Biochemist: What are we starting from?

Structural biologist: The target is a bacterial YdhG-like domain-containing protein: MLNTKYKTIDAFIRVFPKDIQGKLGLLRRAIRKAAPGASEAISYGIPTFKLGGNLVHFAAYKNHIGFYPGSAAIRMFKKEFAKYKTSKGTVQFPLDKPLPLALVAKIVKRRVKENQGKN

The binder is a 94-residue minibinder: SLEEIKEELKEITFQILSKYLKPEKVYVTMVLMEELPPEALIKIVKRLWDHVKGKENPFKAFAEAISSFLIDGYSGDDDGYEEDLDEFIKKLDQ

The predicted pose of the binder on its target:
């Protein structure tokens, strides 16, 4: 059964090895900077940022971080994601390579505009 | 309301997926479900459940079907899900 007991992103991150905690922290900070009005939550047992609804999610696995910016974002940034494994709604960032934090920020800012424009 | 029904379907589906699928597949499936309009989600869940409910392990079959449909079988067009679903269900039969 999936572990759904974590109530905060801090609690979620703390269960991983220190090197993975560092990468998750970098990702969290990049998202927070790009979406300063967003709140943090846990949805489906994973870190979630909310701003007018769900904005982005992320999770960690053995060899990669899963980033979930939504299917429209995956399609729109298809060229920028060419070197990453993607599927509908998700992109994988290998743990043995630097995170594309500038790209994450760009995607999150677009997601903010989308959610704010739905008013 | 339709939105309340959608939220209940998401919760029930999450419990089912969590029992039978690996975490990564659970998460991607749930993220794709949250993007669907309530009407589309209700129809997809009903069609897939009706197809698998007579099988030996219908909850496992449902978990595999909805995950496969949303990840691989669905184009992402809100208007096109009925055609995609028809095609997907045909492939489940053979």
């Amino acid at each position: 059964m999936l572990n759904t007991k974590y109530k905060t992103i801090d609690a979620f991150i703390r269960v991983f090895p220190k090197d993975i905690q560092g990468k998750l922290g970098l990702l969290r900070r990049a998202i927070r900077k790009a979406a300063p009005g967003a709140s943090e939550a846990i949805s489906y047992g994973i870190p979630t940022f909310k701003l007018g609804g769900n904005l982005v999610h992320f999770a960690a696995y053995k060899n990669h971080i899963g980033f979930y910016p939504g299917s429209a974002a995956i399609r729109m940034f298809k060229k920028e994601f060419a070197k990453y494994k993607t599927s509908k709604g998700t992109v994988q960032f290998p743990l043995d390579k630097p995170l594309p934090l500038a790209l994450v920020a760009k995607i999150v800012k677009r997601r903010v505009k989308e959610n704010q424009g739905k008013n | 309301s339709l939105e309340e029904i959608k939220e209940e379907l998401k919760e029930i589906t999450f419990q089912i997926l969590s029992k039978y699928l690996k975490p990564e597949k659970v998460y991607v499936t749930m993220v794709l479900m949250e993007e669907l309009p309530p009407e589309a989600l209700i129809k997809i869940v009903k069609r897939l459940w009706d197809h698998v409910k007579g099988k030996e392990n219908p909850f496992k079959a449902f978990a595999e079907a909805i995950s496969s449909f949303l990840i691989d079988g669905y184009s992402g067009d809100d208007d096109g899900y009925e055609e995609d679903l028809d095609e997907f269900i045909k492939k489940l039969d053979q």

All structures and outcomes here come from a prediction model and may not reflect real binding. The binder's second helix lies across the target's strands and adjoining loops, while its first helix meets the target's Leu2, Thr4 and Tyr44.

Biochemist: The first step is F14W+M30F. The binder's Phe14, in the first helix, touches those three target residues, and its Met30, in the second, rests on Tyr44. Is this a downgrade?

Structural biologist: Yes, a predicted downgrade. Both new rings meet Tyr44, but Trp14 misses Leu2 and Thr4, and the binder's Glu34 loses its hydrogen bond to Tyr44. The added bulk may crowd that tyrosine.

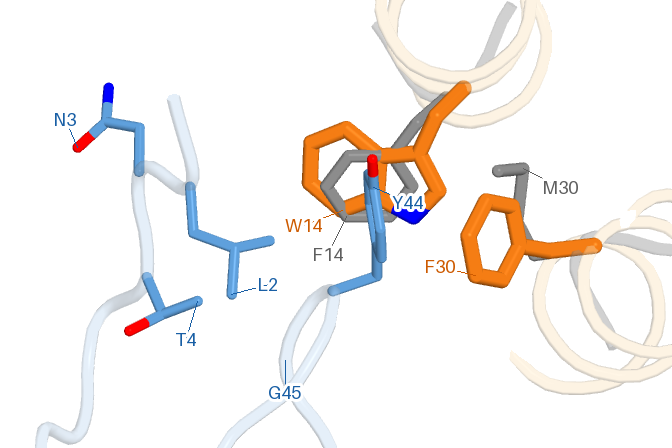
F14W+M30F near the target's Leu2, Thr4 and Tyr44, with old side chains gray, new ones orange and target residues blue. Here and below, any dashes link polar atoms that lie close in one sampled model; the text follows the consensus of the predictions, so the two can differ.

Biochemist: In the second helix, Pro23 touches the target's Leu2, and Glu34 hydrogen-bonds to its Tyr44, Asn54 and His57. Does P23M+E34S reduce affinity?

Structural biologist: Yes, predicted affinity seems to decrease. Ser34 bonds only to Tyr44, Met23 finds no stable partner, and the binder's Tyr27 leaves Leu2. Either mutation could be responsible.

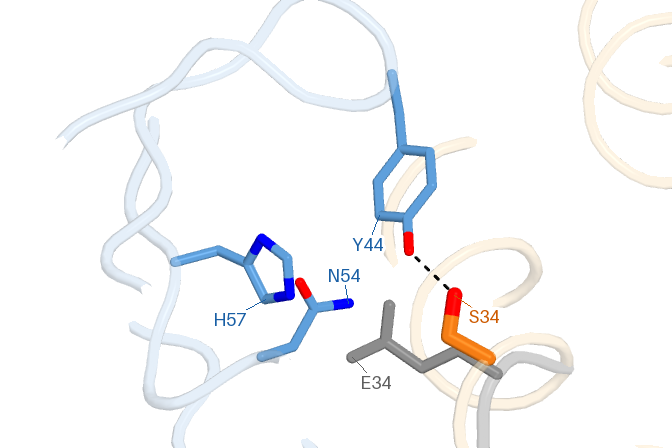
E34S beside the target's Tyr44, Asn54 and His57.

Biochemist: M30R+E34L replaces two binder residues that contact the target's Tyr44. Does it strengthen or weaken the complex?

Structural biologist: It weakens it greatly in the model, leaving no reliable pose. Putting charge at a greasy contact and grease at a polar one may suit neither site.

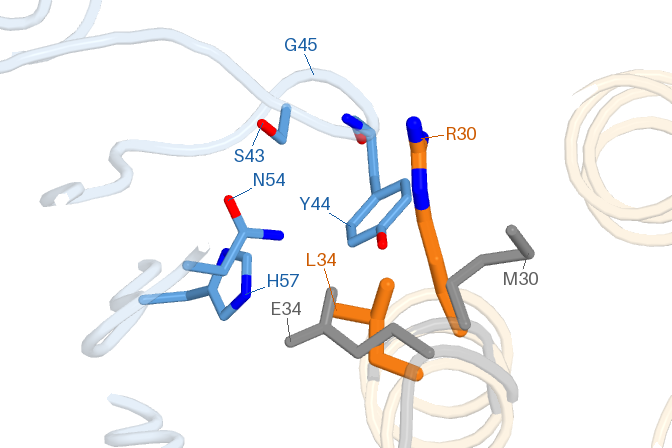
M30R+E34L laid onto the earlier design's pose, near the target's Tyr44, Asn54 and His57.

Biochemist: E34D shortens the acid that bonds to the target's Tyr44, Asn54 and His57. In which direction does it push binding?

Structural biologist: Upward, by prediction, so it becomes the baseline. Asp34 keeps only the Asn54 bond, while the binder's Val28 gains contact with the target's Gly89. Perhaps the shorter, less flexible acid lets the helix settle better.

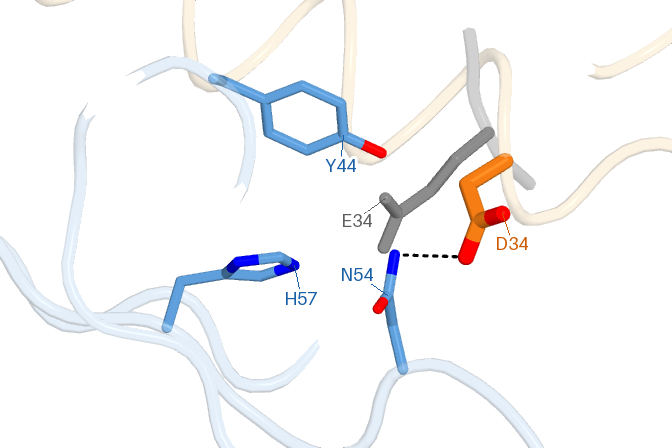
E34D with the target's Tyr44, Asn54 and His57.

Biochemist: Phe14 still touches the target's Leu2, Thr4 and Tyr44, and Glu35, in the second helix, bonds to its Ser71 through side chain and backbone. Does F14Y+E35A reduce affinity?

Structural biologist: Yes, it sharply reduces expected affinity. Tyr14 holds only Tyr44, Ala35 has no lasting contact, and the binder's Pro23 and Val26 leave Leu2. Alanine cannot replace the Ser71 bonds, though both mutations may contribute.

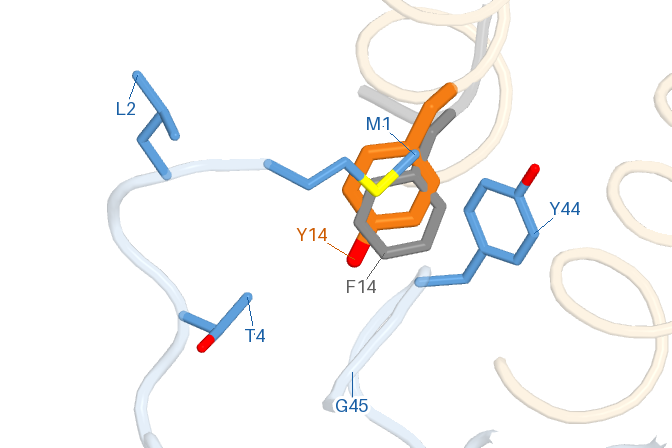
F14Y near the target's Leu2, Thr4 and Tyr44.

Biochemist: Ser75, in a binder loop, only grazes the target's Lys88. Should S75D count as a downgrade?

Structural biologist: No, the model makes it essentially a lateral move, and Ser75 stays. The aspartate just brushes the target's Arg75 and Lys88, probably too loosely for opposite charges to help.

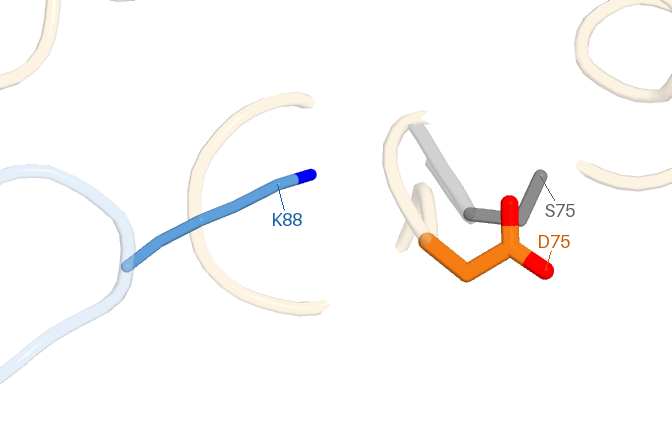
S75D beside the target's Lys88.

Biochemist: Glu24, early in the second helix, lies against the target's Tyr61 and bonds to its His64 and Gln92. Glu35 holds its Ser71. Does E24Q+E35F lower affinity?

Structural biologist: Yes, computed affinity seems to fall steeply, with no dependable pose. Phenylalanine cannot make glutamate's hydrogen bonds, but its effect is inseparable here from neutralizing position 24.

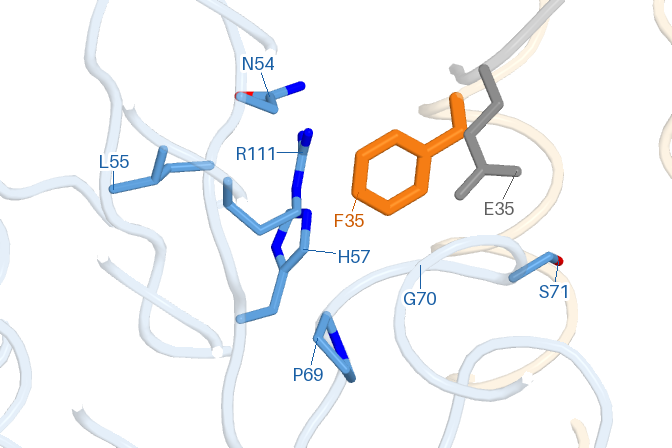
E35F near the target's Gly70, Ser71 and Arg111.

Biochemist: E24P+Y27F changes that same Glu24 and also Tyr27, which spreads over the target's Leu2, Tyr44, Ile46, Ala59, Tyr61 and Tyr68. Is the complex stronger or weaker?

Structural biologist: Much weaker, the model predicts. Phe27 keeps all those partners except Ala59, while Pro24 touches Tyr61 but makes no hydrogen bonds. The binder's Lys10 also slips off Tyr44, and its Val28 off Gly89, so the cause is uncertain.

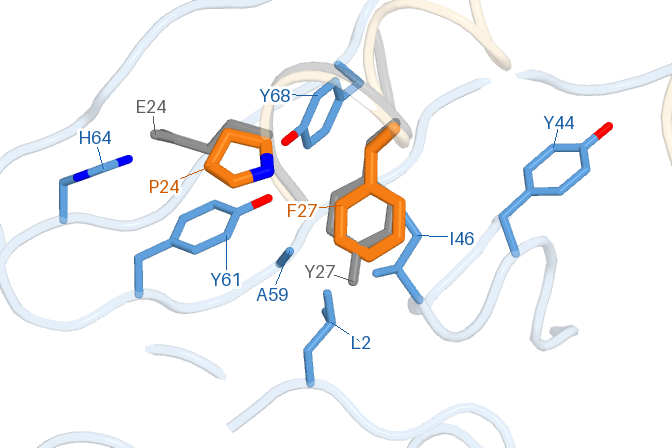
E24P+Y27F near the target's Ile46, Tyr61, His64 and Tyr68.

Biochemist: Y27P removes that broadly packed ring altogether. Which way does binding go?

Structural biologist: Nowhere; predicted binding stays put, and so does the baseline. Pro27 touches just the target's Ile46 and Tyr68, the binder's Val28 picks up Tyr68, and its Glu24 loses the His64 and Gln92 bonds. The contacts don't explain this tolerance, but neither the ring nor those bonds appear essential.

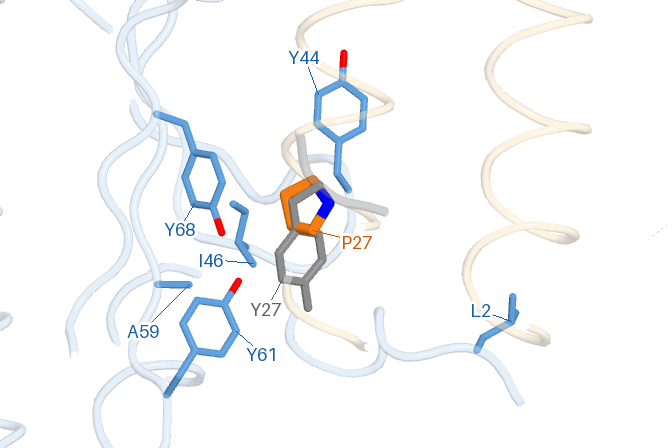
Y27P among the target's Leu2, Ile46, Tyr61 and Tyr68.

Biochemist: Val31, in the second helix, sits on the target's Tyr68, and Asp34 bonds to its Asn54. Does V31Y+D34H reduce affinity?

Structural biologist: Yes, predicted affinity drops drastically, and the model cannot place the binder with confidence. Two larger rings on one helix face may simply not fit.

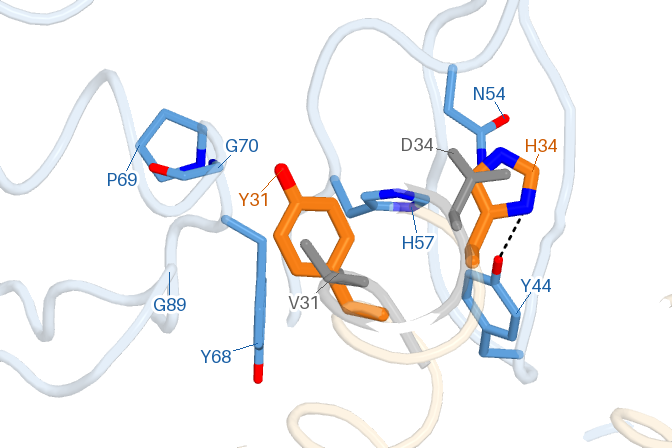
V31Y+D34H near the target's Asn54, His57 and Tyr68.

Biochemist: Y27L+D34E puts leucine in the tyrosine's broad patch and lengthens the acid at the target's Asn54. Is that a downgrade?

Structural biologist: Yes, a computed downgrade. Leu27 misses the target's Ala59 and Tyr61. Glu34 regains its Tyr44 and His57 bonds, but the binder's Val28 loses Gly89. Undoing E34D could explain the decline, so extra hydrogen bonds guarantee nothing.

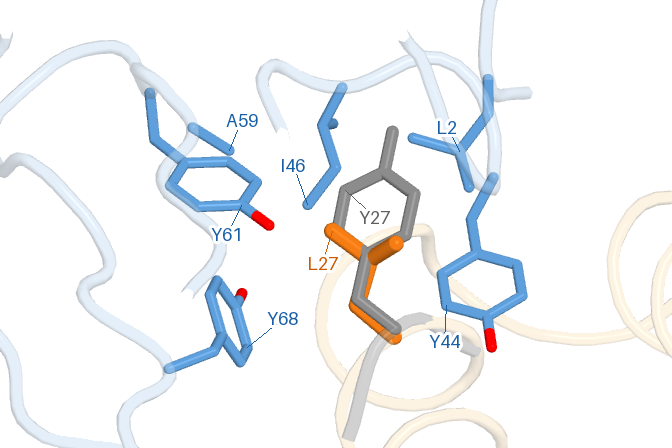
Y27L among the target's Tyr44, Ile46, Tyr61 and Tyr68.

Biochemist: P23K+E35Q alters the proline on the target's Leu2 and the glutamate on its Ser71. Does affinity suffer?

Structural biologist: Yes, modelled affinity seems to decrease a great deal. Lys23 has no settled contact, Gln35 merely skims the target's Gly70, and the binder's Val26 and Tyr27 leave Leu2. Both ends of the helix appear to loosen.

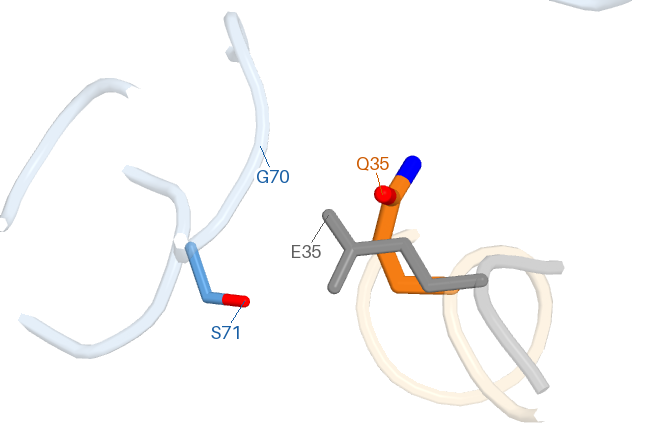
E35Q beside the target's Gly70 and Ser71.

Biochemist: Lys10, in the first helix, leans on the target's Tyr44. Does K10R strengthen or weaken the complex?

Structural biologist: It is predicted to weaken it. Arg10 hydrogen-bonds to Tyr44 but no longer packs against it, suggesting that lysine's hydrocarbon stretch serves that ring better.

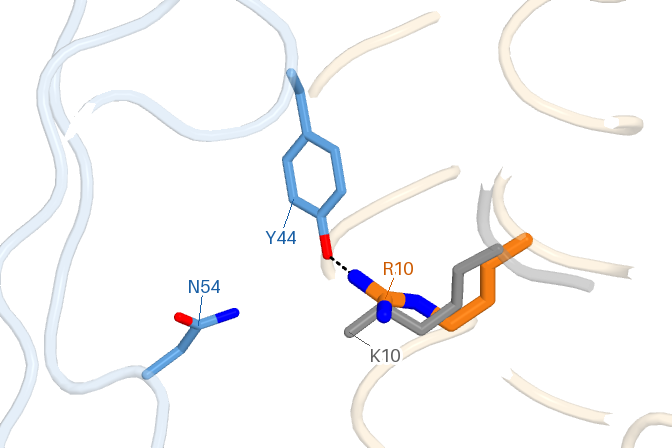
K10R near the target's Tyr44 and Asn54.

Biochemist: F14A+M30W shrinks one binder residue on the target's Tyr44 and enlarges another. Where does that push binding?

Structural biologist: Far downward in the prediction, with no trustworthy pose. Alanine probably leaves a gap that tryptophan, projecting from another helix, cannot fill.

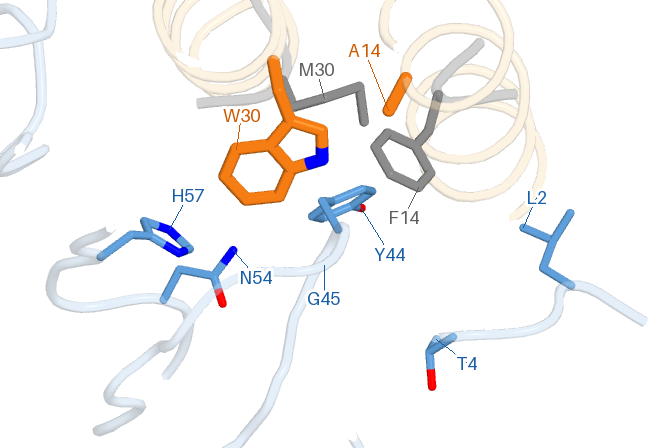
F14A+M30W near the target's Leu2, Thr4 and Tyr44.

Biochemist: Y27H+V28E changes the tyrosine on the target's Ile46 patch and the neighboring valine, which touches its Gly89 and Thr90. Does it reduce affinity?

Structural biologist: No, it raises predicted affinity, and both mutations join Asp34 in the baseline. His27 packs against the target's Tyr44, Ile46, Tyr61 and Tyr68, bonding to Tyr61 and the Tyr44 backbone. Glu28 keeps valine's contacts and bonds to the target's Ser87 and the backbone of Lys88 and Gly89. Both plausibly satisfy polar groups that were available nearby.

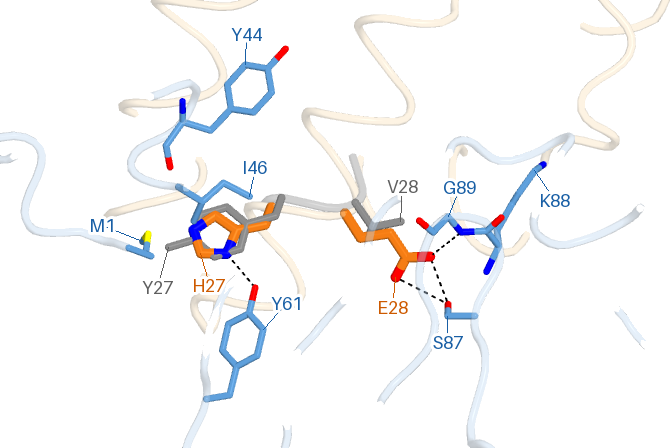
Y27H+V28E with the target's Tyr44, Tyr61, Ser87, Lys88 and Gly89.

Biochemist: E35Y replaces the glutamate bonded to the target's Ser71. Is it a downgrade from this baseline?

Structural biologist: Yes, an expected downgrade. Tyr35 lies on the target's Gly70 and bonds to its Arg111, and the binder's Asp34 gains a bond to Tyr44. These apparently cannot make up for losing Ser71.

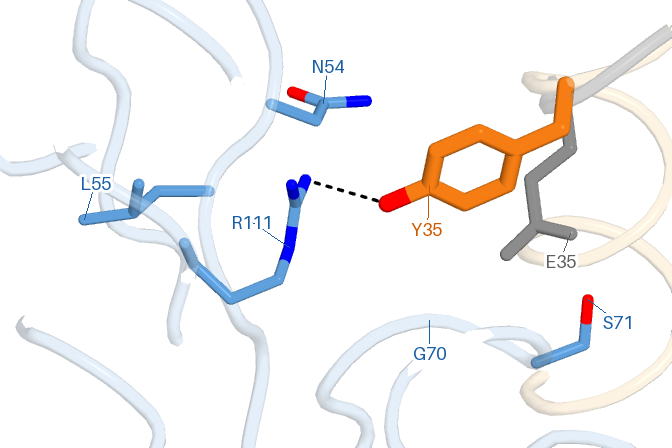
E35Y near the target's Gly70, Ser71 and Arg111.

Biochemist: Ser18, in the first helix, hardly reaches the target's Leu2. Does S18R reduce affinity?

Structural biologist: No, predicted affinity seems steady, and Ser18 stays. Arg18 makes no consistent target contact, so this position is probably peripheral.

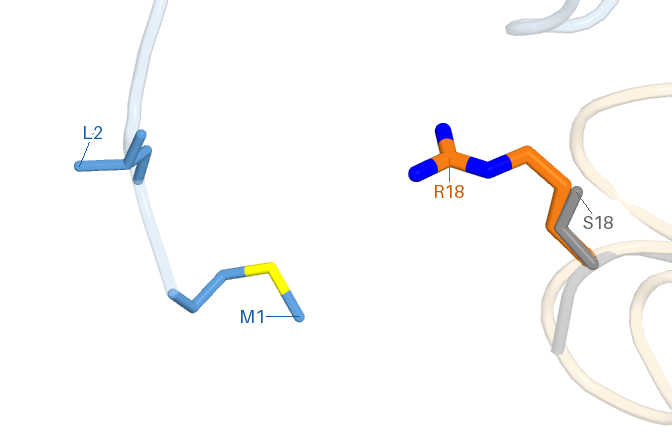
S18R near the target's Met1 and Leu2.

Biochemist: His27 sits among the target's tyrosines, bonding to Tyr61 and the Tyr44 backbone. Does H27M strengthen or weaken the complex?

Structural biologist: It weakens the modelled complex. Met27 still touches Tyr44, Ile46 and Tyr68, but loses both hydrogen bonds and its Tyr61 contact. That suggests histidine contributes in its own right alongside Glu28.

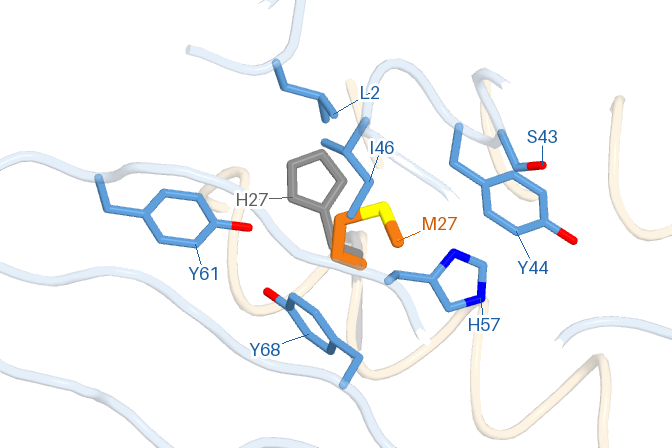
H27M among the target's Tyr44, Ile46, Tyr61 and Tyr68.

Biochemist: Which design comes out best overall?

Structural biologist: The one carrying Y27H+V28E+E34D, predicted to be far better than the start, with a confidently modelled interface: SLEEIKEELKEITFQILSKYLKPEKVHETMVLMDELPPEALIKIVKRLWDHVKGKENPFKAFAEAISSFLIDGYSGDDDGYEEDLDEFIKKLDQ

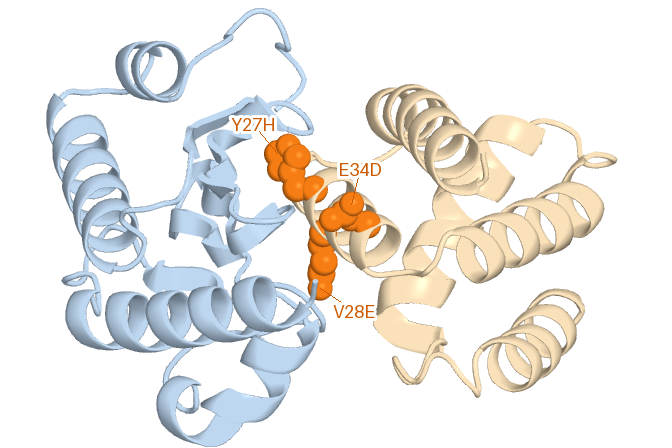
The final complex, with the target pale blue, the binder pale orange and side chains that differ from the start as orange spheres.

Biochemist: So what does this target want from a binder?

Structural biologist: The predictions favor a helix combining snug packing with well-placed polar groups. On the binder, that means histidine at 27 to pack and bond among the target's tyrosines, glutamate at 28 for its Ser87–Gly89 loop, a short acid at 34 for its Asn54, and glutamate at 35 for its Ser71. The binder's Lys10, Phe14 and Met30 surround the target's Tyr44. Its Pro23, Glu24 and Val31 meet the target's Leu2, His64 and Tyr68, respectively.

The predictions argue against arginine at 10, methionine at 27, lengthening the acid at 34 and replacing Glu35. Larger rings at 14, 30 and 31 and replacements at 23 and 24 also fared poorly, but only in paired mutations, so those warnings are less certain. Adding charge at the outlying positions 18 and 75 brings no predicted gain.